We begin with a 71-residue minibinder that lies against a strand of its target, the CRISPR system Cms protein Csm4 from Pseudomonadota.

Here is the starting design: MKKRPYYARILEDENGNEYVDAKLGNNFIKIPMALYGGYDNIVDAVRDQAKEKLGHDVPKEKLEEIEPDED

And here is the target: MQAYKLILRPETAFGTPLVGDTLFGQICWGIVEQYGTETLKNCLQGYTENRPFLVVSDAFPEGFLPLPALPSDYWQEGAETDRKKLKKKQWLPESALGSDSRLWQQQALSSADISPNLVGSHRQPHNSLNRQTHTTGAGGQFAPHESEQIWYGSGSLWTVYCLLDEGRLKKEQLQQVLENTGRSGYGRDASAGLGKFSLEAFEESDLFQCHAAGNAVFTLAASCPQGLGYNPERSYYHTQTRFGRHGNIQARSSRPFKQPVLMAQTGAVFSGTAAGSPYIGQGIGGVSLSQPQAVHQGYAPALFFDLNTEALN

Predicted complex (target, then binder):
Amino acid sequence: MQAYKLILRPETAFGTPLVGDTLFGQICWGIVEQYGTETLKNCLQGYTENRPFLVVSDAFPEGFLPLPALPSDYWQEGAETDRKKLKKKQWLPESALGSDSRLWQQQALSSADISPNLVGSHRQPHNSLNRQTHTTGAGGQFAPHESEQIWYGSGSLWTVYCLLDEGRLKKEQLQQVLENTGRSGYGRDASAGLGKFSLEAFEESDLFQCHAAGNAVFTLAASCPQGLGYNPERSYYHTQTRFGRHGNIQARSSRPFKQPVLMAQTGAVFSGTAAGSPYIGQGIGGVSLSQPQAVHQGYAPALFFDLNTEALN
Amino acid sequence: MKKRPYYARILEDENGNEYVDAKLGNNFIKIPMALYGGYDNIVDAVRDQAKEKLGHDVPKEKLEEIEPDED
């Protein structure tokens, strides 16, 4: 697979976050729109059998990566001692990858450290979520129905990394899909004018070649790492649940294809993985009853690094 | 002091939605109760989801259900 660095400039608010699995789904829809269903079908052959045609990262502030989800006592102490400020550090400069990984938290920045208005979010009122049920607690982190608007700083630039099998889809075809998606709108409420961006760059990247060795990986998107063969005792991650459509969770069929997908969050650390692979995870099938060939990205681009096992208890 | 390496419990979020709060060695897992339709107990549900989605095969003997304030 060839690695590419995409630079996006958000133009409006977004109803859907710029994250790898959602970007992948939108790109697939864009391929159908521009090139037809047979083109996508050919791209998706073997997607659930560890043969992805495309693996997409989350969007990161230009020049940054996610800080890996290592425990707080892993990090070497430094100039910043305020624990609240340390907990807000989330963006690792790409230049830090050449240093001892224990130093990464002190080199990392919060969103506010990069820019006072880099990114923010605004949730819709609970009244819109509660109308269907009239129950307490219809909103919240674990409700199956939640909406959010994301605001980006004016002129901010965001990097997305992708891995592309150019034997299945040409770079120029993917570039055209991305340009059209940014023009017409990405994600929820695109018809209302949200989700617009411009594609500022689409360049080859050596990031994954330069970070192809080490005893651990960290991920650039949410992932389903089943079958990775990692060491659970020296792997660290937070979880999230992806709801496909807001579907019937009480489905009585033997094949509840709209079931939520439990994923490891971006920045997950897995040790004991196979060396040299620029991605980890799996393709998730059976996500739509109406479109049985539909898939979800449980793959993530991954960077190898040296996890200091003496810093772990 | 209670330092359990493996547990599962039912908690409520700030809006009253129930979820499973689990610890599997070094990792904390939070899963909506909506994922557990069809399971008789949360231990079996957590073990199945950890194995099937996260690739972590946890022996049943290691994982115990606890009360919300027992961690």

Every structure and binding outcome we discuss comes from prediction, and none has been measured.

The binder's third strand runs along the target from Ser235 to Thr239, and just beyond it the binder's Pro32 rests on Phe142, Thr241 and Phe243. Its first helix places Leu35 against the target's Pro260, while its second brings Lys53 and Leu54 up to the target's Leu262. Each mutant is made from the best design so far, which we call the parent.

## G37E and E52T

Our first mutant has two replacements. G37E changes a first-helix glycine with no lasting target contact, and E52T changes a second-helix glutamate that grazes the target's Gln226 and Gln282.

Against the target, the pair makes for a far better predicted binder, and this becomes the parent. Glu37 has no lasting contact either, and Thr52 only brushes Gln226. Elsewhere, the binder's Asn27 rearranges its hydrogen bonds and Asp13 leaves the target's Phe142. These contacts hardly explain so large a gain. Glutamate may steady the helix better than flexible glycine does, but this mutant cannot separate the two replacements.

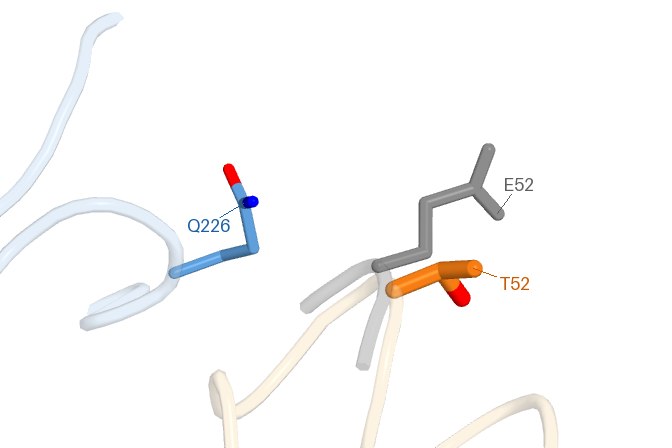
E52T beside the target's Gln226, with the old side chain gray, the new one orange and the target blue. Here and below, any dashes link polar atoms that lie close in one sampled model; the text counts only contacts that most of the models share.

## L54F

The binder's Leu54 sits among the target's Pro225, Tyr237, Thr239 and Leu262, with its backbone hydrogen-bonded to Tyr230. L54F puts an aromatic ring there.

Compared with the parent, it is predicted to reduce affinity sharply, so leucine stays. The ring keeps those partners and adds the target's Met263 and Ala264, while the binder's Lys53 loses its hold on Leu262. Notice that more contacts need not mean a better fit. The ring probably crowds a site that suits leucine.

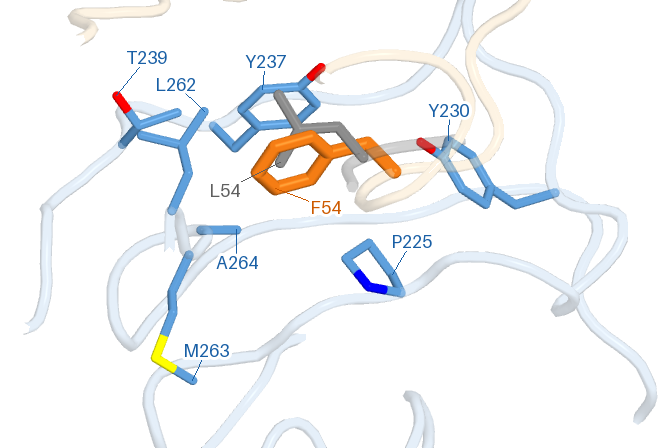
L54F among the target's Pro225, Tyr237, Thr239, Leu262, Met263 and Ala264.

## Y19A and N27R

Y19A trims a second-strand tyrosine that leans on the target's Phe142. N27R replaces a third-strand asparagine that hydrogen-bonds to the target's Ser235 and to the backbone of Tyr236 and Tyr237.

In this mutant, predicted binding is greatly diminished, and we keep the parent. No reliable bound arrangement emerges, so we have no new contacts to inspect, and either replacement could be responsible.

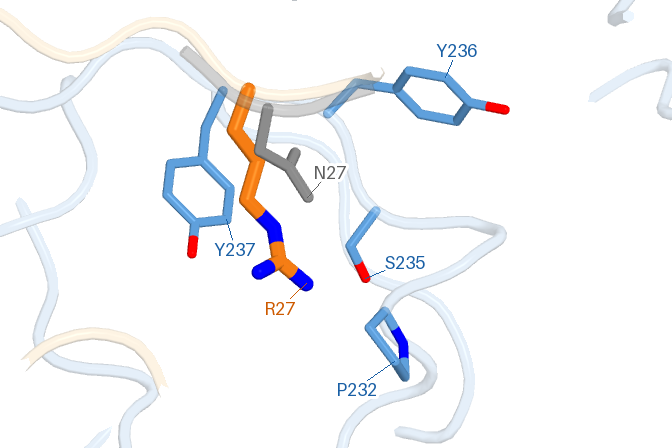
N27R with the target's Pro232, Ser235, Tyr236 and Tyr237.

## L35E and K53G

L35E puts a charge where leucine meets the target's Pro260. K53G removes a side chain that lies on the target's Leu262, at a position that shares a backbone hydrogen bond with Gln226.

For this pair, computed binding is lower, and the parent stands. Glu35 turns to the target's Gly244 and bonds to the backbone of Arg245 and His246, while Gly53 only skims its neighbors. Lost hydrophobic packing or a helix loosened by glycine could each contribute.

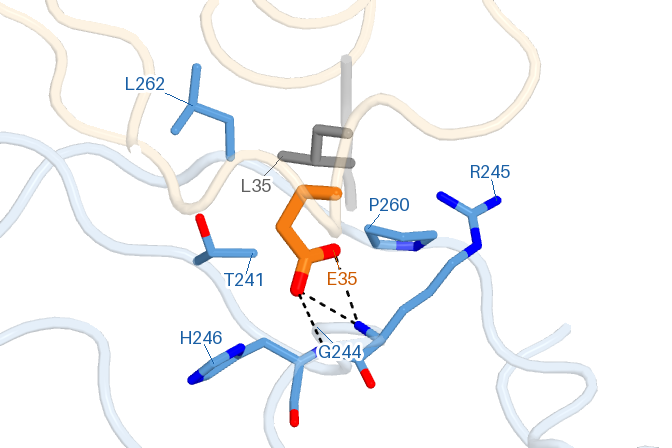
L35E near the target's Gly244, Arg245, His246 and Pro260.

## F28H

Now consider Phe28, in the binder's third strand. Its backbone pairs with that of the target's Tyr237 and Thr239, and it rests against His238.

When we assess F28H, the mutant is expected to bind less strongly than the parent, so we set it aside. His28 makes only glancing contact with Tyr237, and its backbone pairing is gone. Plausibly, the more polar histidine is less able to hold this strand against the target.

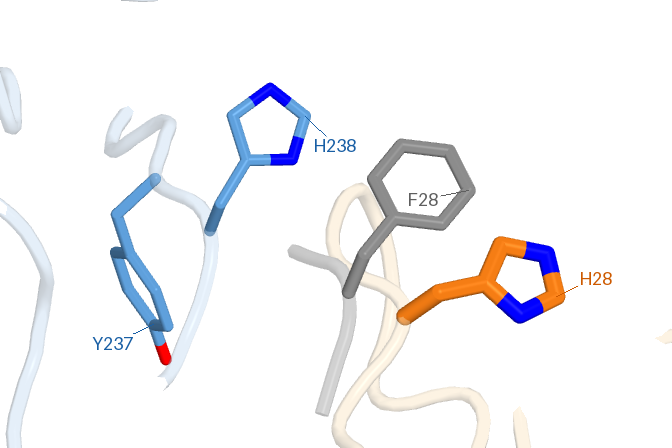
F28H opposite the target's Tyr237 and His238.

## N27I

We return to the binder's Asn27, with its hydrogen bonds along the target from Ser235 to Tyr237. N27I gives it a branched, nonpolar side chain.

Following this replacement, the design is predicted to bind more tightly, and it becomes the parent. Ile27 gives up those bonds and simply lies on Tyr237. The binder also loses its packing on the target's Phe142, while its Glu37 gains a salt bridge to Arg255. Isoleucine favors strands and sits well on an aromatic ring, which may outweigh bonds that water can also supply.

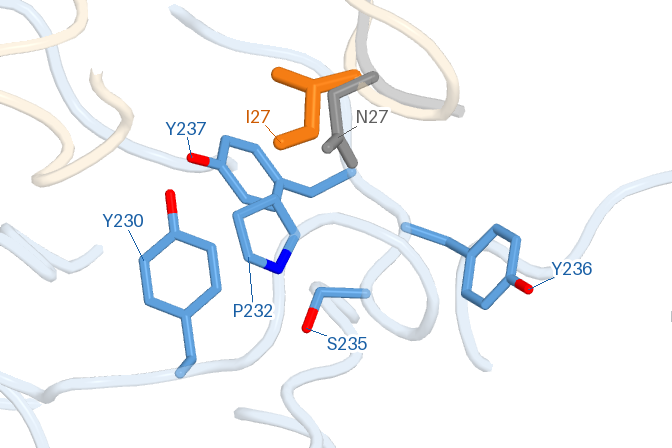
N27I alongside the target's Ser235, Tyr236 and Tyr237.

## Q49I

Gln49, in the binder's second helix, lightly touches the target's Gln259, Pro260 and Leu262. Q49I makes it hydrophobic.

This makes for a better binder in the prediction, and we carry it forward. The binder shifts on the target, with Ile49 just grazing Leu262. Its Ile31 leaves Leu262, and the Glu37 salt bridge disappears. The contacts do not explain the gain, though a compact nonpolar residue may help the helix settle.

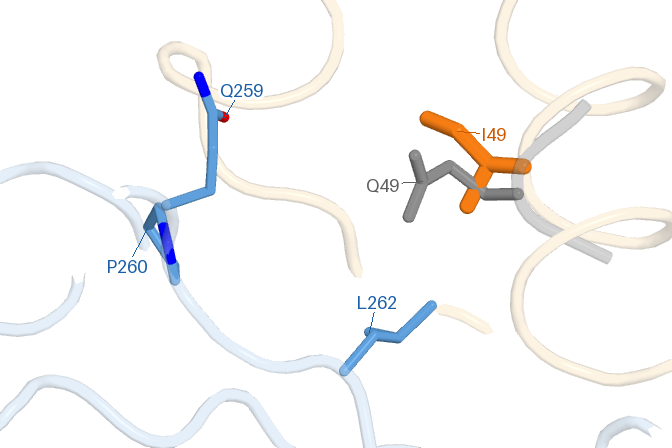
Q49I near the target's Gln259, Pro260 and Leu262.

## I49Y

At the same position, I49Y exchanges the isoleucine at the edge of the target's Leu262 for a large ring with a hydroxyl.

Relative to the parent, this is predicted to reduce affinity, so isoleucine remains. Tyr49 also only grazes Leu262, and the binder moves again, bringing its Lys53 onto Leu262 and its Asn26 into a backbone bond with Tyr237. Both replacements at position 49 move the binder, which suggests that this side chain influences how the whole design sits.

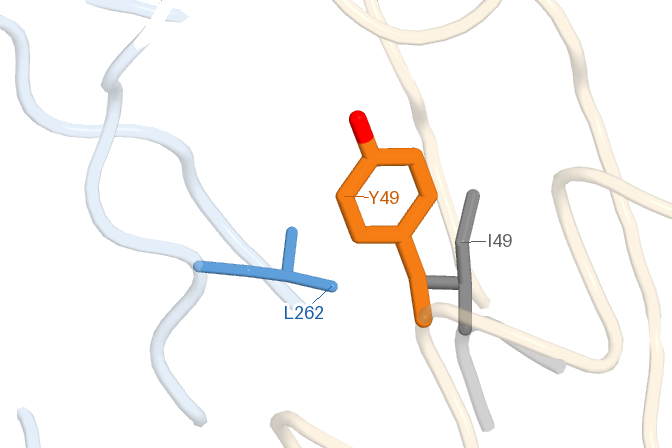
I49Y next to the target's Leu262.

## L35W and L54Q

Here two binder leucines change. L35W enlarges the one on the target's Pro260, and L54Q puts a polar amide in place of the one against Pro225, Thr239 and Leu262.

The mutant's modelled binding is greatly diminished, and neither replacement is kept. Trp35 spreads across the target's Thr241, Pro260 and Leu262, and Gln54 hydrogen-bonds to Tyr237. The binder shifts, and its Pro32 loses Thr241 and Phe243. Tryptophan may displace that proline, or glutamine may poorly suit a largely nonpolar site, or both.

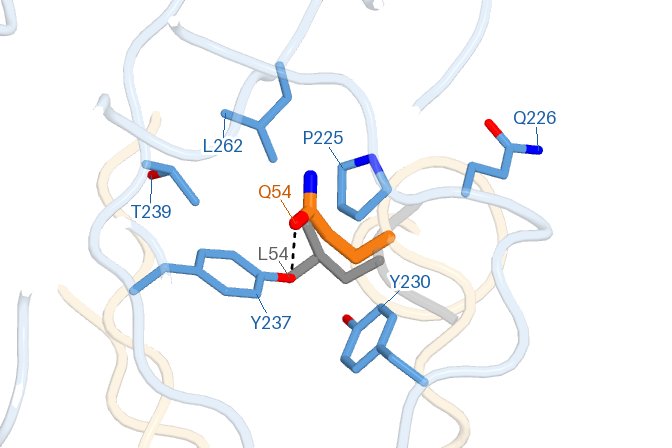
L54Q among the target's Pro225, Tyr230, Tyr237, Thr239 and Leu262.

## F28Y

F28Y adds a hydroxyl to the binder's Phe28, which lies on the target's His238 and pairs with Tyr237 and Thr239.

For this replacement, predicted binding is about steady, and the parent is unchanged. Tyr28 keeps the same packing and backbone bonds, so the hydroxyl seems to be accommodated without adding anything.

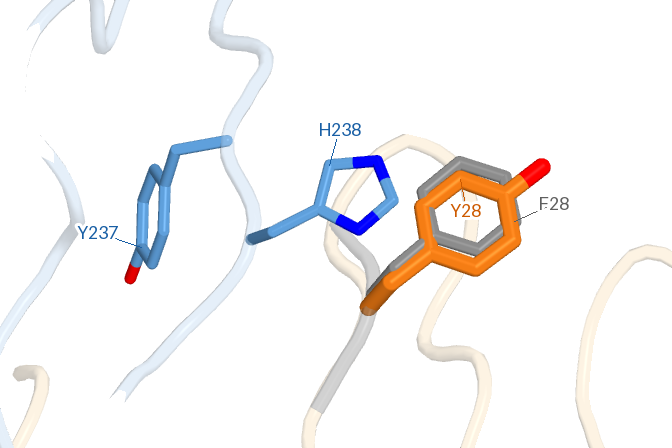
F28Y with the target's Tyr237 and His238.

## Y19F and K30R

Y19F removes the hydroxyl from a tyrosine that now only brushes the target's Thr136. K30R keeps the positive charge at a third-strand position whose backbone bonds to the target's Thr239.

Assessed against the target, this mutant is expected to bind about as strongly as the parent, which we retain. Phe19 has no persistent contact, and Arg30 keeps the bond, presumably because it needs only the backbone.

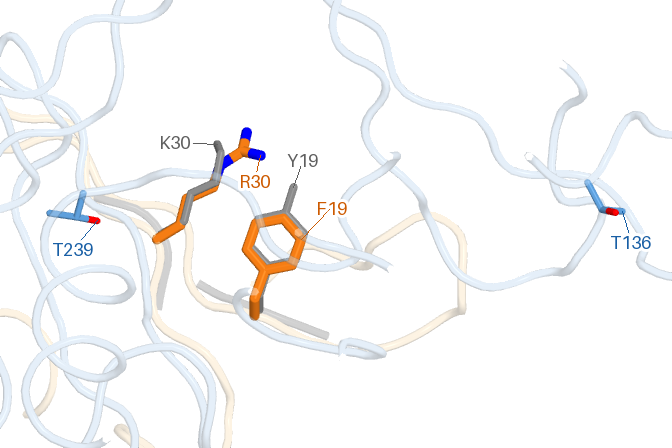
K30R and Y19F with the target's Thr136 and Thr239.

## E14I

Glu14 sits in a binder loop, just within reach of the target's Thr136. E14I trades its charge for a hydrophobic group.

Following this replacement, the design is predicted to bind about as tightly as the parent, so glutamate stays. Ile14 skims the target's Gly139 and Gly140, which probably offer it little surface to bury.

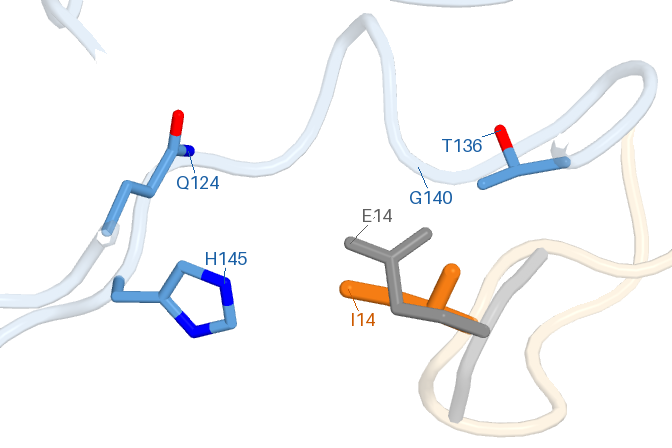
E14I near the target's Gln124, Thr136, Gly140 and His145.

## F28I

F28I takes away the binder's ring beside the target's His238, in the stretch paired with Tyr237 and Thr239.

It makes for an essentially unchanged binder by prediction, and we keep the parent. Ile28 preserves both the pairing and the packing. Since phenylalanine, tyrosine and isoleucine all serve and histidine does less well, the likely requirement is a largely hydrophobic, strand-favoring residue, with or without a ring.

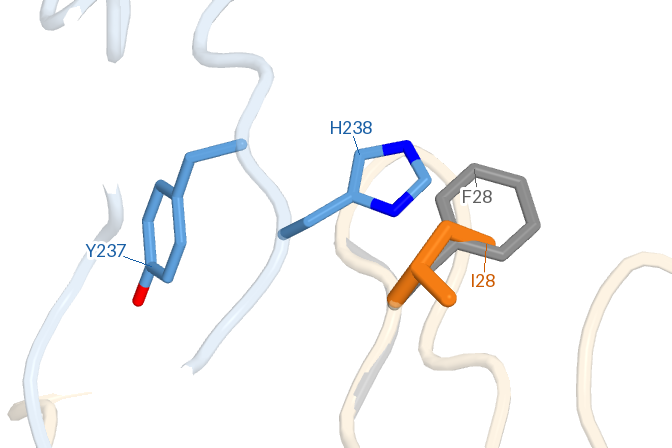
F28I beside the target's Tyr237 and His238.

## T52E

The binder's Thr52 lightly touches the target's Gln226, and T52E restores the starting glutamate.

Compared with the parent, this is predicted to roughly preserve affinity, and threonine stays. The backbones of the binder's Glu52 and Lys51 now bond to Gln226, to no evident benefit. This hints that G37E supplied the gain in our first mutant, although the surrounding design has since changed.

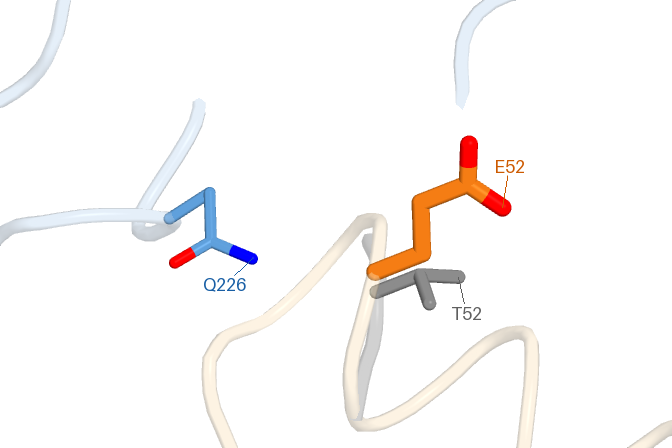
T52E next to the target's Gln226.

## N17T

Asn17, in the binder's second strand, has no lasting contact with the target. N17T substitutes another small polar residue.

In this mutant, computed binding is more or less preserved, and the parent stands. Thr17 finds no steady partner either, which probably accounts for the indifference.

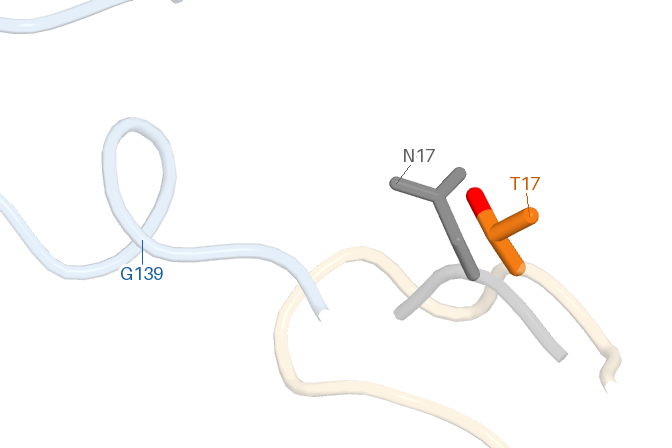
N17T with the target's Gly139.

## K53L

In the current parent, Lys53 only grazes the target's Pro225 and Gln226. K53L makes this helix position uncharged and branched.

For this replacement, predicted binding is lower, so lysine remains. Leu53 brushes the same residues, along with Cys224 and Leu262, without settling on any. The contacts give no clear reason for the loss.

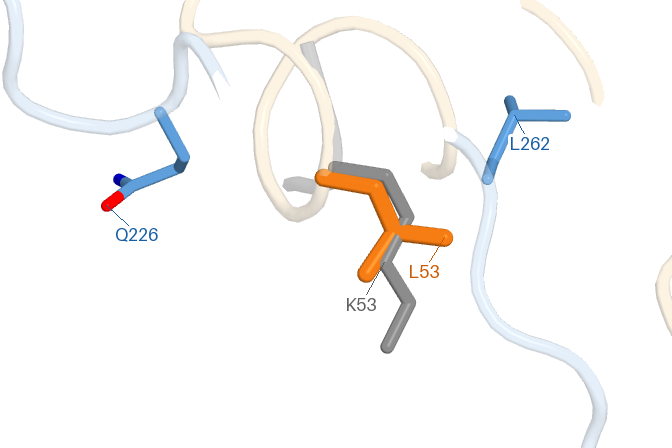
K53L near the target's Gln226 and Leu262.

## What this target wants

The best design overall is the mutant made with Q49I, which also carries N27I, G37E and E52T. It is predicted to bind far better than the start, and its interface is modelled with confidence.

Here is its sequence: MKKRPYYARILEDENGNEYVDAKLGNIFIKIPMALYEGYDNIVDAVRDIAKTKLGHDVPKEKLEEIEPDED

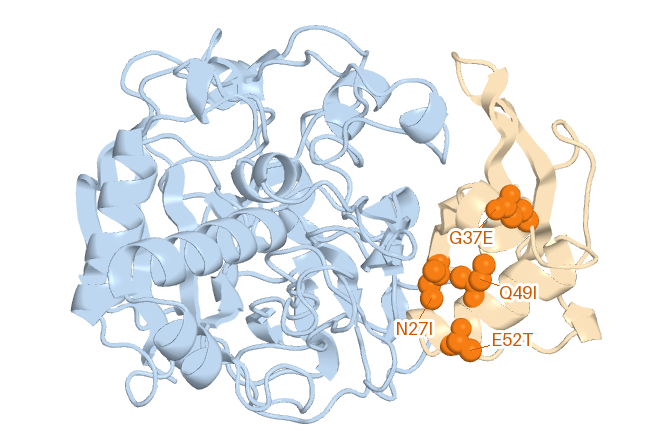
The whole final complex, with the target pale blue, the binder pale orange and the side chains that differ from the start as orange spheres.

The predictions favor a binder strand that pairs with the target's Tyr237 and Thr239 and carries hydrophobic side chains: isoleucine at 27, and phenylalanine, tyrosine or isoleucine at 28. Around that strand, the binder keeps Ile29 on Thr239, Pro32 on Thr241 and Phe243, Leu35 on Pro260, and Leu54 against Pro225, Thr239 and Leu262. The predictions also favor isoleucine at 49, lysine over leucine at 53 and, less directly, glutamate over glycine at 37. Binder positions 14, 17, 19, 30 and 52 each tolerate at least one alternative.

They argue against histidine at 28 and against bulky rings at 49 or 54. Arginine at 27, alanine at 19, glutamate or tryptophan at 35, glycine at 53 and glutamine at 54 all deserve caution, though each appears only as half of an unfavorable pair. Above all, the predictions favor keeping the strands paired, with hydrophobic side chains sized to the space the target offers.